The target is the translation elongation factor EFTu-like domain-containing protein.

Target sequence: MVEEKEDKKDQPKTEPKADKQPEGKAIGKISHYFGKLGVGIVELTGGLKVGDKIAILGATTDIEQTVESLELDHKSVEEAKSGDAIGLKVKDKTREGDTVYKL

Starting minibinder sequence: SPEVERKRRELKAFLEDVRKNPKNYTADAVLRKIESVLPDIDDEDRREIKKAAKIFFAGKLAALAHLPLRMLVESILEEAERAENQ

Backbone model:
């Protein structure tokens, strides 16, 4: 008598966060990250305003934060739109290719 | 510090000229100018500045990539001012 293995104990202790989809619209990706500054460069595909809540998700990234400032063309702005490339202060490390969601 | 402020003004003017007249510069020339004003930058800062300059001269994100150049230079100037106070 052999029991079937039920080692089907599929318990990923740490699920890859990149597979999680927030309830938000994807509005861009981190195209470059400057670690000393804590700044990600984002090419926007959707609108973004100071005060919006965002998530940044990637294989090793799972950040939720409020947008505290946006930089466009060397100026702080209150709002940016699809097609803009902006500097975004991020609270933790991001990587190129991480997706930004507006929540 | 008056010396740090003079360096700040010099590099701010230089980087503005780079933004307005990119054809007059290369990424290496930008790095060399910054190093001439701030000779004690470490290898990490040098790498980050070079990365930002190369992205700027790649053309697609030129205006936006000038932002990290300014911020990196300012960060180094602030660290230099702190070191003077030690």
């Amino acid at each position: 008598m052999v029991e079937e293995k039920e080692d089907k104990k599929d318990q990923p202790k740490t699920e890859p966060k990149a597979d999680k989809q927030p309830e938000g619209k994807a509005i861009g990706k981190i195209s470059h990250y400057f670690g000393k500054l804590g700044v990600g460069i984002v090419e926007l595909t959707g609108g973004l305003k100071v005060g919006d809540k965002i998530a940044i998700l990637g294989a090793t990234t799972d950040i939720e934060q409020t947008v505290e400032s946006l930089e466009l063309d060397h100026k702080s702005v209150e709002e940016a739109k699809s097609g803009d490339a902006i500097g975004l202060k991020v609270k933790d490390k991001t990587r190129e290719g991480d997706t930004v969601y507006k929540l | 510090s008056p010396e740090v402020e003079r360096k700040r003004r010099e590099l701010k003017a230089f980087l503005e000229d780079v933004r307005k007249n990119p054809k007059n510069y290369t990424a290496d020339a930008v790095l060399r100018k910054i190093e001439s004003v701030l000779p004690d930058i470490d290898d990490e800062d040098r790498r980050e500045i070079k990365k930002a300059a190369k992205i700027f001269f790649a053309g697609k994100l030129a205006a936006l990539a000038h932002l990290p150049l300014r911020m990196l230079v300012e960060s180094i100037l602030e660290e230099a001012e702190r070191a003077e106070n030690q």

All structures and binding outcomes here are a model's predictions, and none comes from an experiment.

What happens when the binder takes the substitution L64E, in helix 4? The model finds this candidate about as likely to bind as the starting design, which remains the incumbent, or best design so far. The leucine rests against the target's I41, A85 and I86, a nonpolar patch that would ordinarily be a poor home for a charged glutamate. The candidate has no reliably predicted placement on the target, so contacts cannot explain why it holds level.

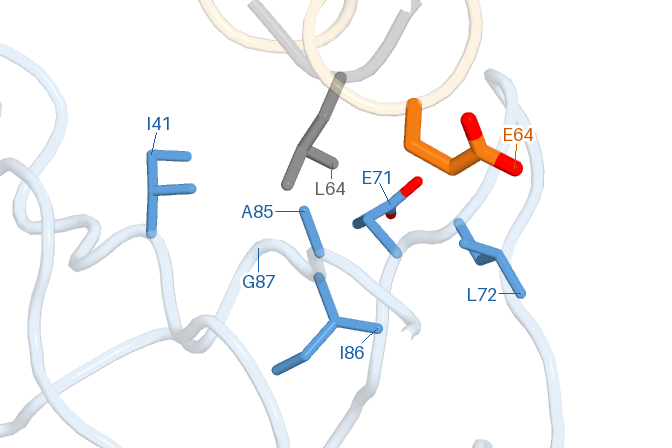
Close-up of L64E near the target's I41, A85 and I86, with the old side chain in gray, the new one in orange and target residues in blue. The close-ups each come from a single predicted structure, whose polar contacts are dashed; the text counts only contacts that most of the models share.

How does E48D, in the binder's helix 3, compare with the incumbent? It is less likely to bind, by the model, and is set aside. The glutamate lies against the target's F34 and hydrogen bonds to the backbone of its G35, whereas with aspartate the model is unsure how the two proteins meet. Aspartate keeps the charge but is one carbon shorter, which suggests that reach matters here and that negative charge alone is not enough.

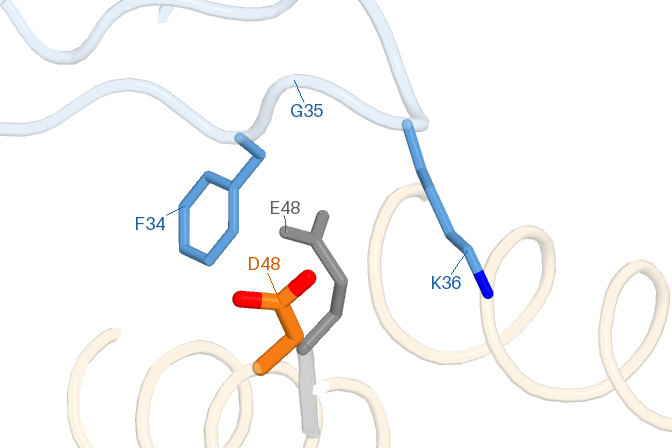
E48D beside the target's F34, G35 and K36.

What does exchanging one positive side chain for another do in R70K, on the binder's helix 4? The predicted chance of binding hardly moves, and arginine stays. The arginine touches the target's H74, while the lysine finds no lasting partner, and the binder's M71 also loses its contact with the target's V39. Neither contact appears essential in this design.

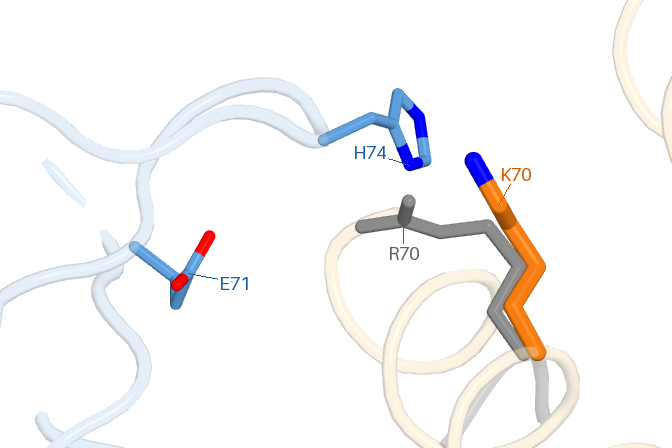
R70K with the target's E71 and H74.

How does the binder fare with E48V, a nonpolar substitution in helix 3? The model rates it less likely to bind, so the incumbent stands. Valine's side chain cannot make the glutamate's hydrogen bond to the backbone of the target's G35, and it may be too short to lie along the target's F34 in the same way. This is an inference from chemistry, since no dependable complex emerges for the candidate.

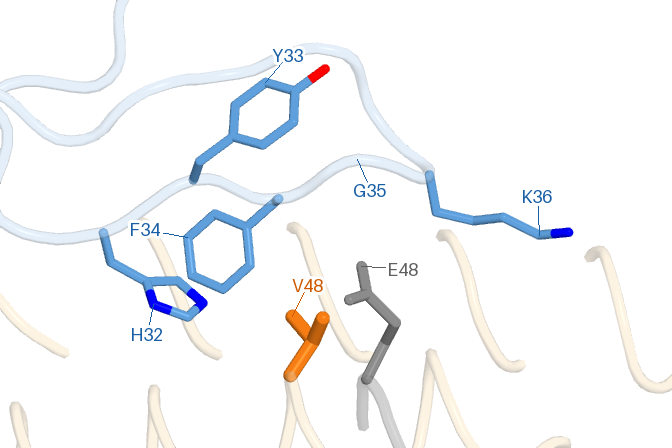
E48V alongside the target's H32, Y33, F34, G35 and K36.

What follows from A52W, one turn further along the binder's helix 3? Binding becomes less likely in the model, and alanine is kept. Its methyl group sits directly against the target's F34, and with tryptophan there the binder's position becomes uncertain. Aromatic rings can pair well when there is room, but the helix probably passes too close to the target here to admit so large a side chain.

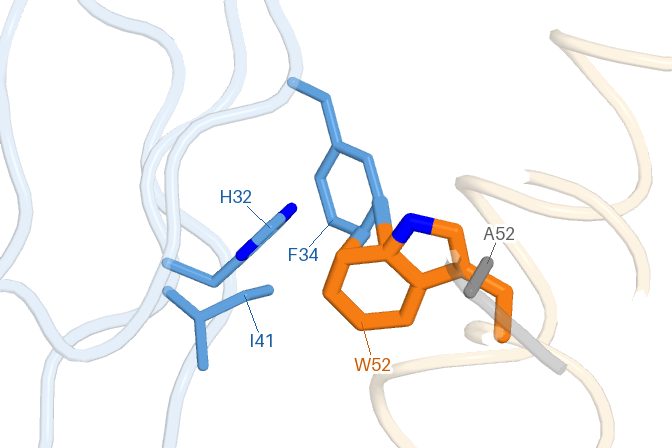
A52W near the target's H32, F34 and I41.

Does L61F, in the binder's loop before helix 4, change the prospects? By the model, the candidate is about as likely to bind as the incumbent, and it is not adopted. Leucine leans on the target's E43, whereas phenylalanine meets the target's H32, a reasonable partner for an aromatic ring. Meanwhile the binder's H66 loses its hydrogen bond to the target's H74. The gain and the losses may cancel, or each may simply matter little.

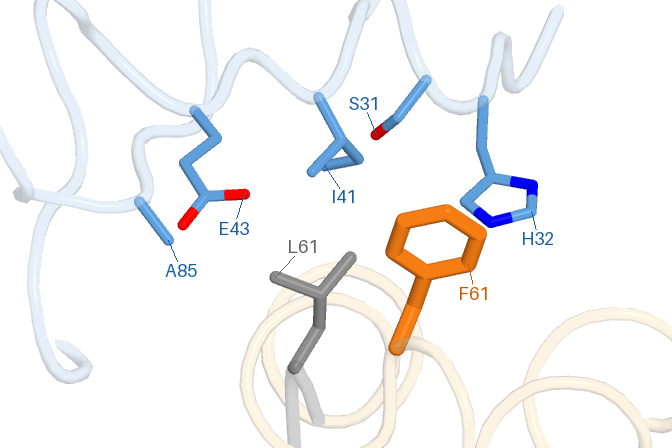
L61F among target residues including H32, I41 and E43.

What is the effect of E48N, which puts a neutral polar group in the binder's helix 3? This candidate is predicted to be less likely to bind and is dropped. Asparagine can form hydrogen bonds, but it is as short as aspartate, and the model again settles on no clear arrangement. Plausibly it cannot both cover the target's F34 and reach the backbone of its G35 as glutamate does.

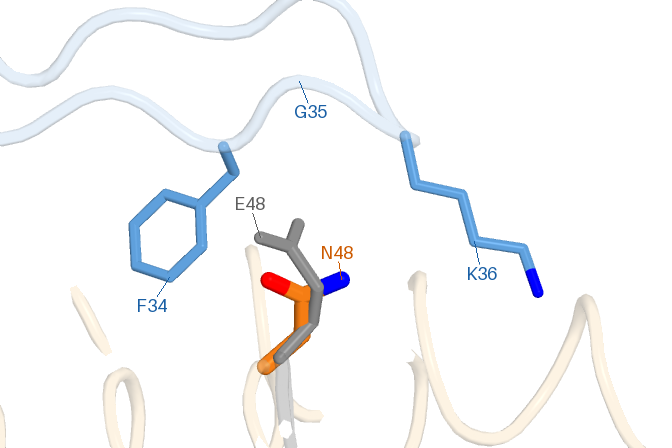
E48N next to the target's F34, G35 and K36.

Where does L64A, in helix 4, leave the binder? It is more likely to bind, by the model, and becomes the incumbent, so A64 is carried forward. Leucine touches the target's I41, A85 and I86, while alanine retains only the contact with A85. That reduction does not itself explain the gain. Alanine favors helices and is easy to accommodate, which might help, but the level result with glutamate already suggests that leucine's nonpolar contacts contribute little.

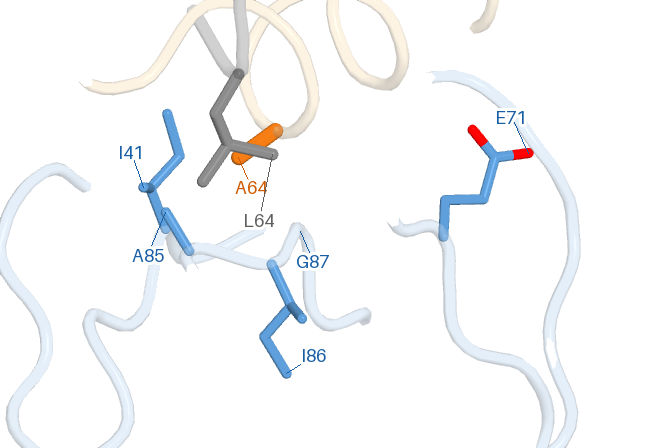
L64A with the target's I41, A85 and I86.

What comes of P68R, a turn further along the binder's helix 4? The model judges binding far less likely than for the incumbent, and the substitution is discarded. The compact proline sits against the target's F34, close to its nonpolar L37, V39 and I41. The arginine candidate cannot be placed with any certainty. A likely reason is that a long, charged side chain would have to shed water in this greasy patch without finding an opposite charge.

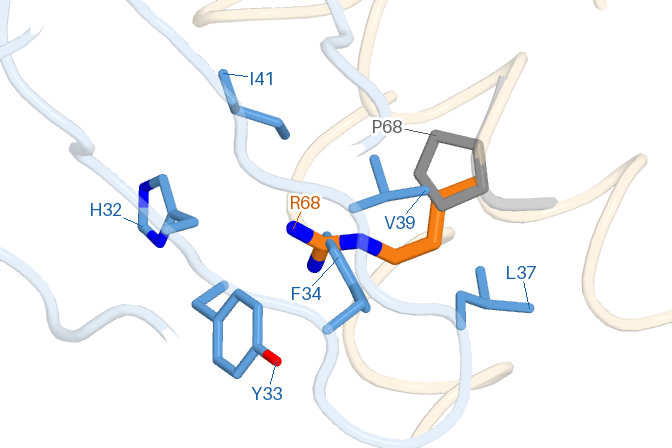
P68R laid onto the earlier design's pose, near the target's F34, L37, V39 and I41.

How does the model respond to P22K, in a loop early in the binder's chain? It sees binding as about equally likely, and the incumbent is unchanged. Neither proline nor lysine makes a persistent contact with the target. The added charge and backbone freedom are presumably too far from the interface to influence it.

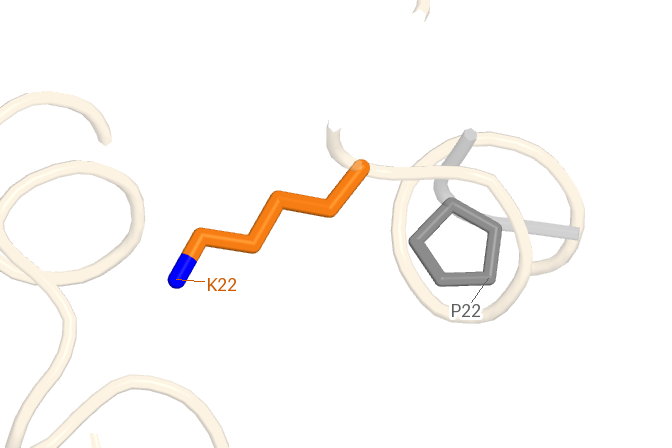
P22K, with no target residue close enough to be drawn.

What does E79W do, toward the end of the binder's helix 4? It makes binding far less likely in the model, so glutamate remains. In the incumbent that glutamate forms a salt bridge with the target's K36, which tryptophan cannot do, and the candidate yields no trustworthy complex. The missing charge, the bulky ring or both could be responsible, and this substitution alone cannot separate them.

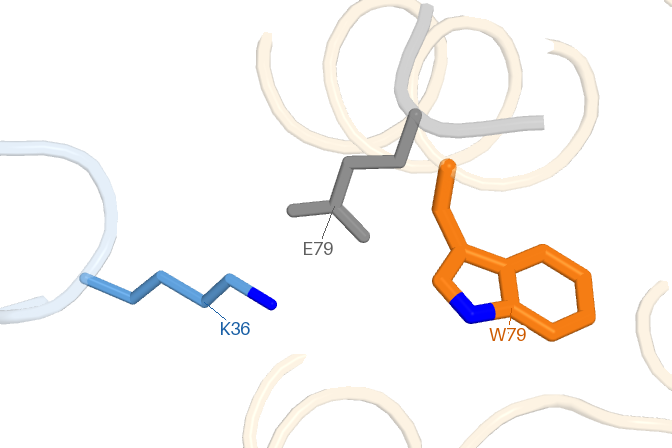
E79W laid onto the earlier design's pose, with the target's K36.

What does D45Y do, in the binder's helix 3? The candidate is far more likely to bind, by the model, and takes over as the incumbent, carrying Y45 together with A64. Aspartate both touches the target's K36 and forms a salt bridge with it. Tyrosine keeps the contact without the charge pairing, and its broad ring may offer a better surface for the lysine's long side chain. The salt bridge from the binder's E79 to the same lysine also disappears, which suggests that the setback with E79W involves more than losing that bridge.

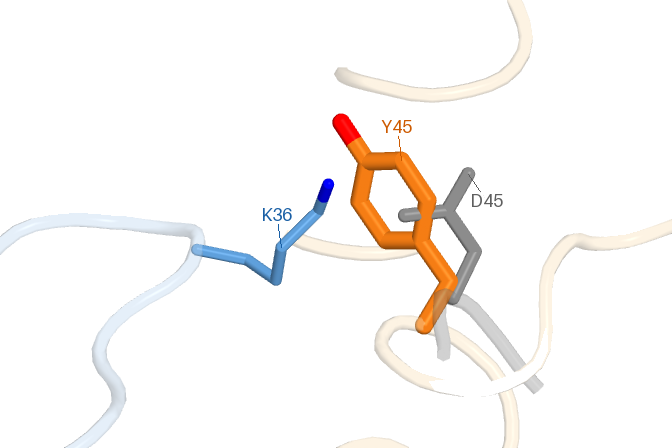
D45Y beside the target's K36.

How does A63P, near the start of the binder's helix 4, turn out? The prediction is that it is less likely to bind, and alanine is retained. Alanine only grazes the target's D73 and H74, while proline makes fuller contact with D73, so the contacts offer no clear cause. Proline restricts the backbone and lacks an amide hydrogen, and it may disturb the way this helix begins.

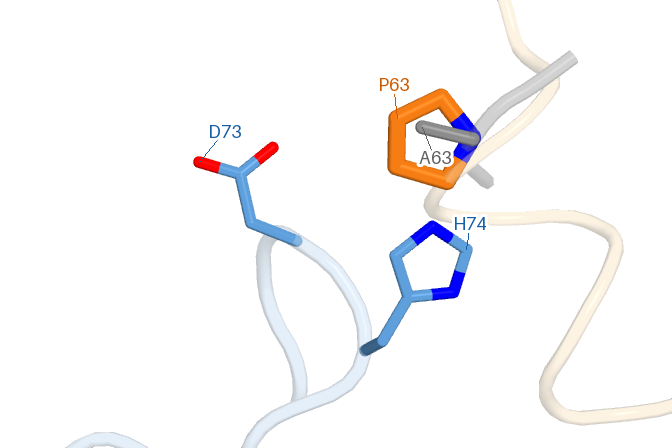
A63P near the target's D73 and H74.

What is the result of P68M, in the binder's helix 4? Binding is more likely according to the model, and M68 joins Y45 and A64 in a new incumbent. Where proline meets only the target's F34, methionine extends across its F34, V39 and I41. The gain comes even though the binder's A64 loses the target's A85 and the binder's M71 loses the target's V39. Arginine is also long and flexible, so methionine's advantage probably lies in combining reach with a nonpolar character that suits this patch.

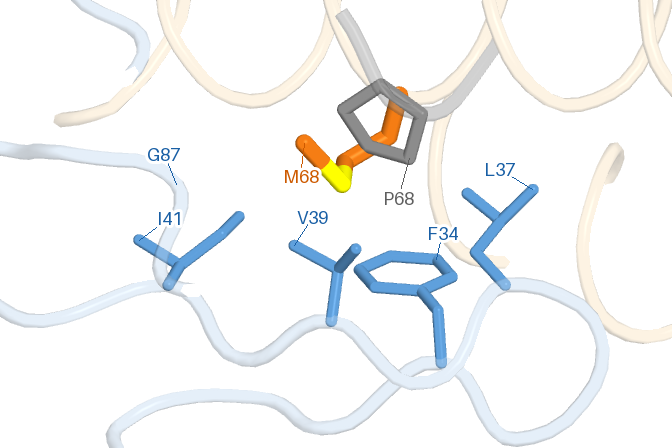
P68M among the target's F34, L37, V39 and I41.

What happens when K51E reverses a charge in the binder's helix 3? The modelled likelihood of binding stays about the same, and the incumbent keeps its lysine. That lysine lies against the target's H32 and F34, hydrogen bonds to the backbone of its Y33 and forms a salt bridge with its E96. Glutamate gives these up and brings a like charge close to the target's E96. Such changes would normally be costly, and the contacts do not account for the tolerance.

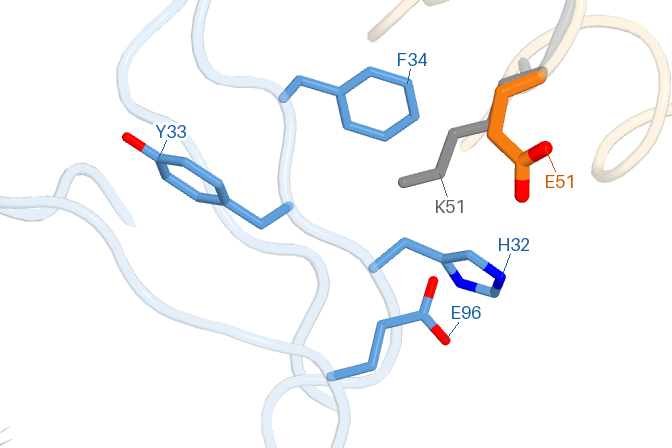
K51E with the target's H32, Y33, F34 and E96.

Does H66Y, an exchange of rings in the binder's helix 4, make a difference? The model finds the candidate neither clearly more nor clearly less likely to bind, so histidine stays. Histidine rests against the target's H74 and hydrogen bonds to it, while tyrosine preserves the contact without the bond. Together with L61F, which also loses this bond, the result suggests that the bond is dispensable.

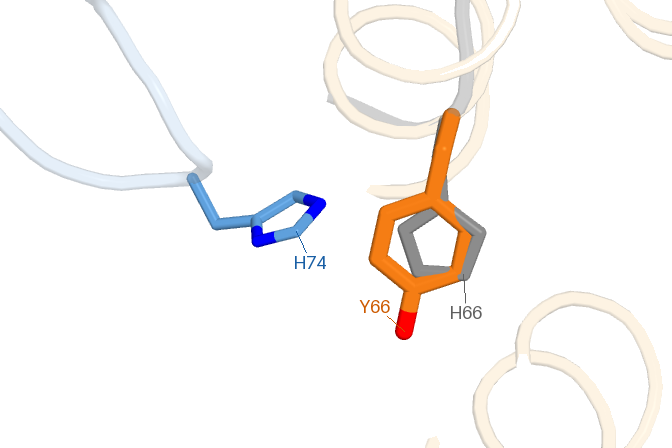
H66Y next to the target's H74.

How does A64V, in the binder's helix 4, measure up? Its predicted chance of binding roughly matches the incumbent's, and it is not carried forward. In the incumbent, alanine now touches the target's I41, and valine adds the target's A85 and I86, restoring the contacts of the original leucine. Once again, covering more of this patch brings no evident benefit, though a modest nonpolar side chain is tolerated.

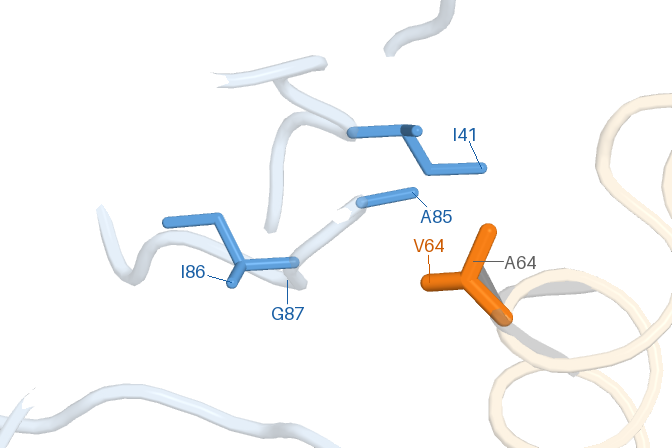
A64V near the target's I41, A85, I86 and G87.

What does S75N bring to the binder's helix 4? By the model, binding is about as likely as before, and serine is kept. Serine only brushes the target's K36 and L37, whereas the longer asparagine hydrogen bonds to the backbone of that lysine. The binder's I55 also gains a contact with the target's F34, and the binder's M68 with the target's L37. Why these additions bring no advantage is unclear, although a new hydrogen bond often just replaces one made with water.

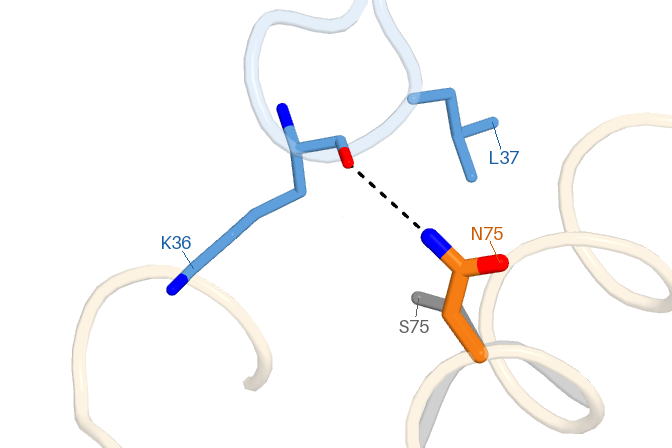
S75N beside the target's K36 and L37.

How does the binder fare with E48I, in helix 3? It is far less likely to bind, by the model, and the incumbent stands. The glutamate here lies along the target's F34 and K36 and hydrogen bonds to the backbone of its G35 and K36. With isoleucine, the model finds no convincing way to seat the binder. Like valine, this branched, nonpolar side chain cannot supply those bonds, and the results with aspartate and asparagine suggest that the position needs glutamate's length as well as its polar tip.

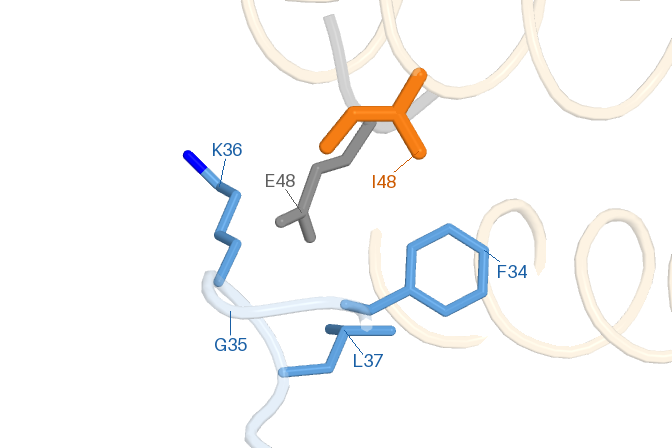
E48I alongside the target's F34, G35, K36 and L37.

The best design overall carries D45Y, L64A and P68M. The model rates it far more likely to bind than the starting design and is confident of its interface.

Final sequence: SPEVERKRRELKAFLEDVRKNPKNYTADAVLRKIESVLPDIDDEYRREIKKAAKIFFAGKLAAAAHLMLRMLVESILEEAERAENQ

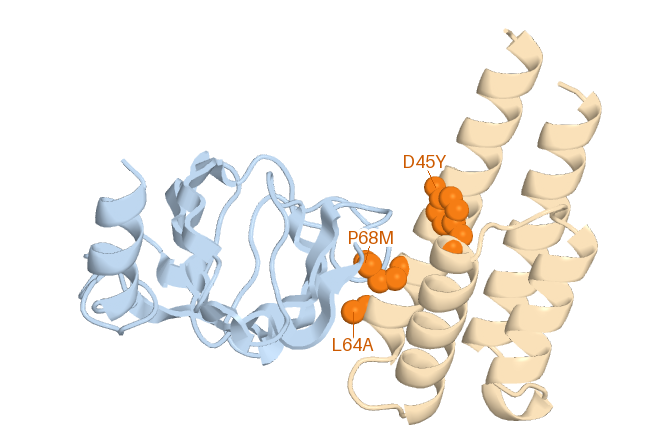
The whole final complex, with the target in pale blue, the binder in pale orange and the side chains changed by D45Y, L64A and P68M as orange spheres.

The predictions favor a binder that surrounds the target's F34 and engages the adjoining loop from G35 to L37. The clearest preference is for glutamate at binder position 48, reaching the backbone of that loop, since every shorter or nonpolar replacement tried makes predicted binding less likely. Tyrosine is favored over aspartate at binder position 45, against the target's K36, which in the final design also forms a salt bridge with the binder's D42. Binder position 68 does best with a flexible, nonpolar methionine spanning the target's F34, V39 and I41. Small side chains suit binder positions 52 and 64, with alanine at the first and alanine or valine at the second.

Around this core, the binder's I55 meets the target's H32, and the binder's M71 and L72 cover the target's L37, though no substitution tests them. The model tolerates the changes tried at binder positions 22, 51, 61, 66, 70 and 75, even where hydrogen bonds or salt bridges come and go. It disfavors arginine at binder position 68, tryptophan at 52 or 79, and proline at 63. Overall, the predictions favor side chains whose size and chemistry fit the surface around the target's F34 and K36, and they give little reward for simply adding contacts.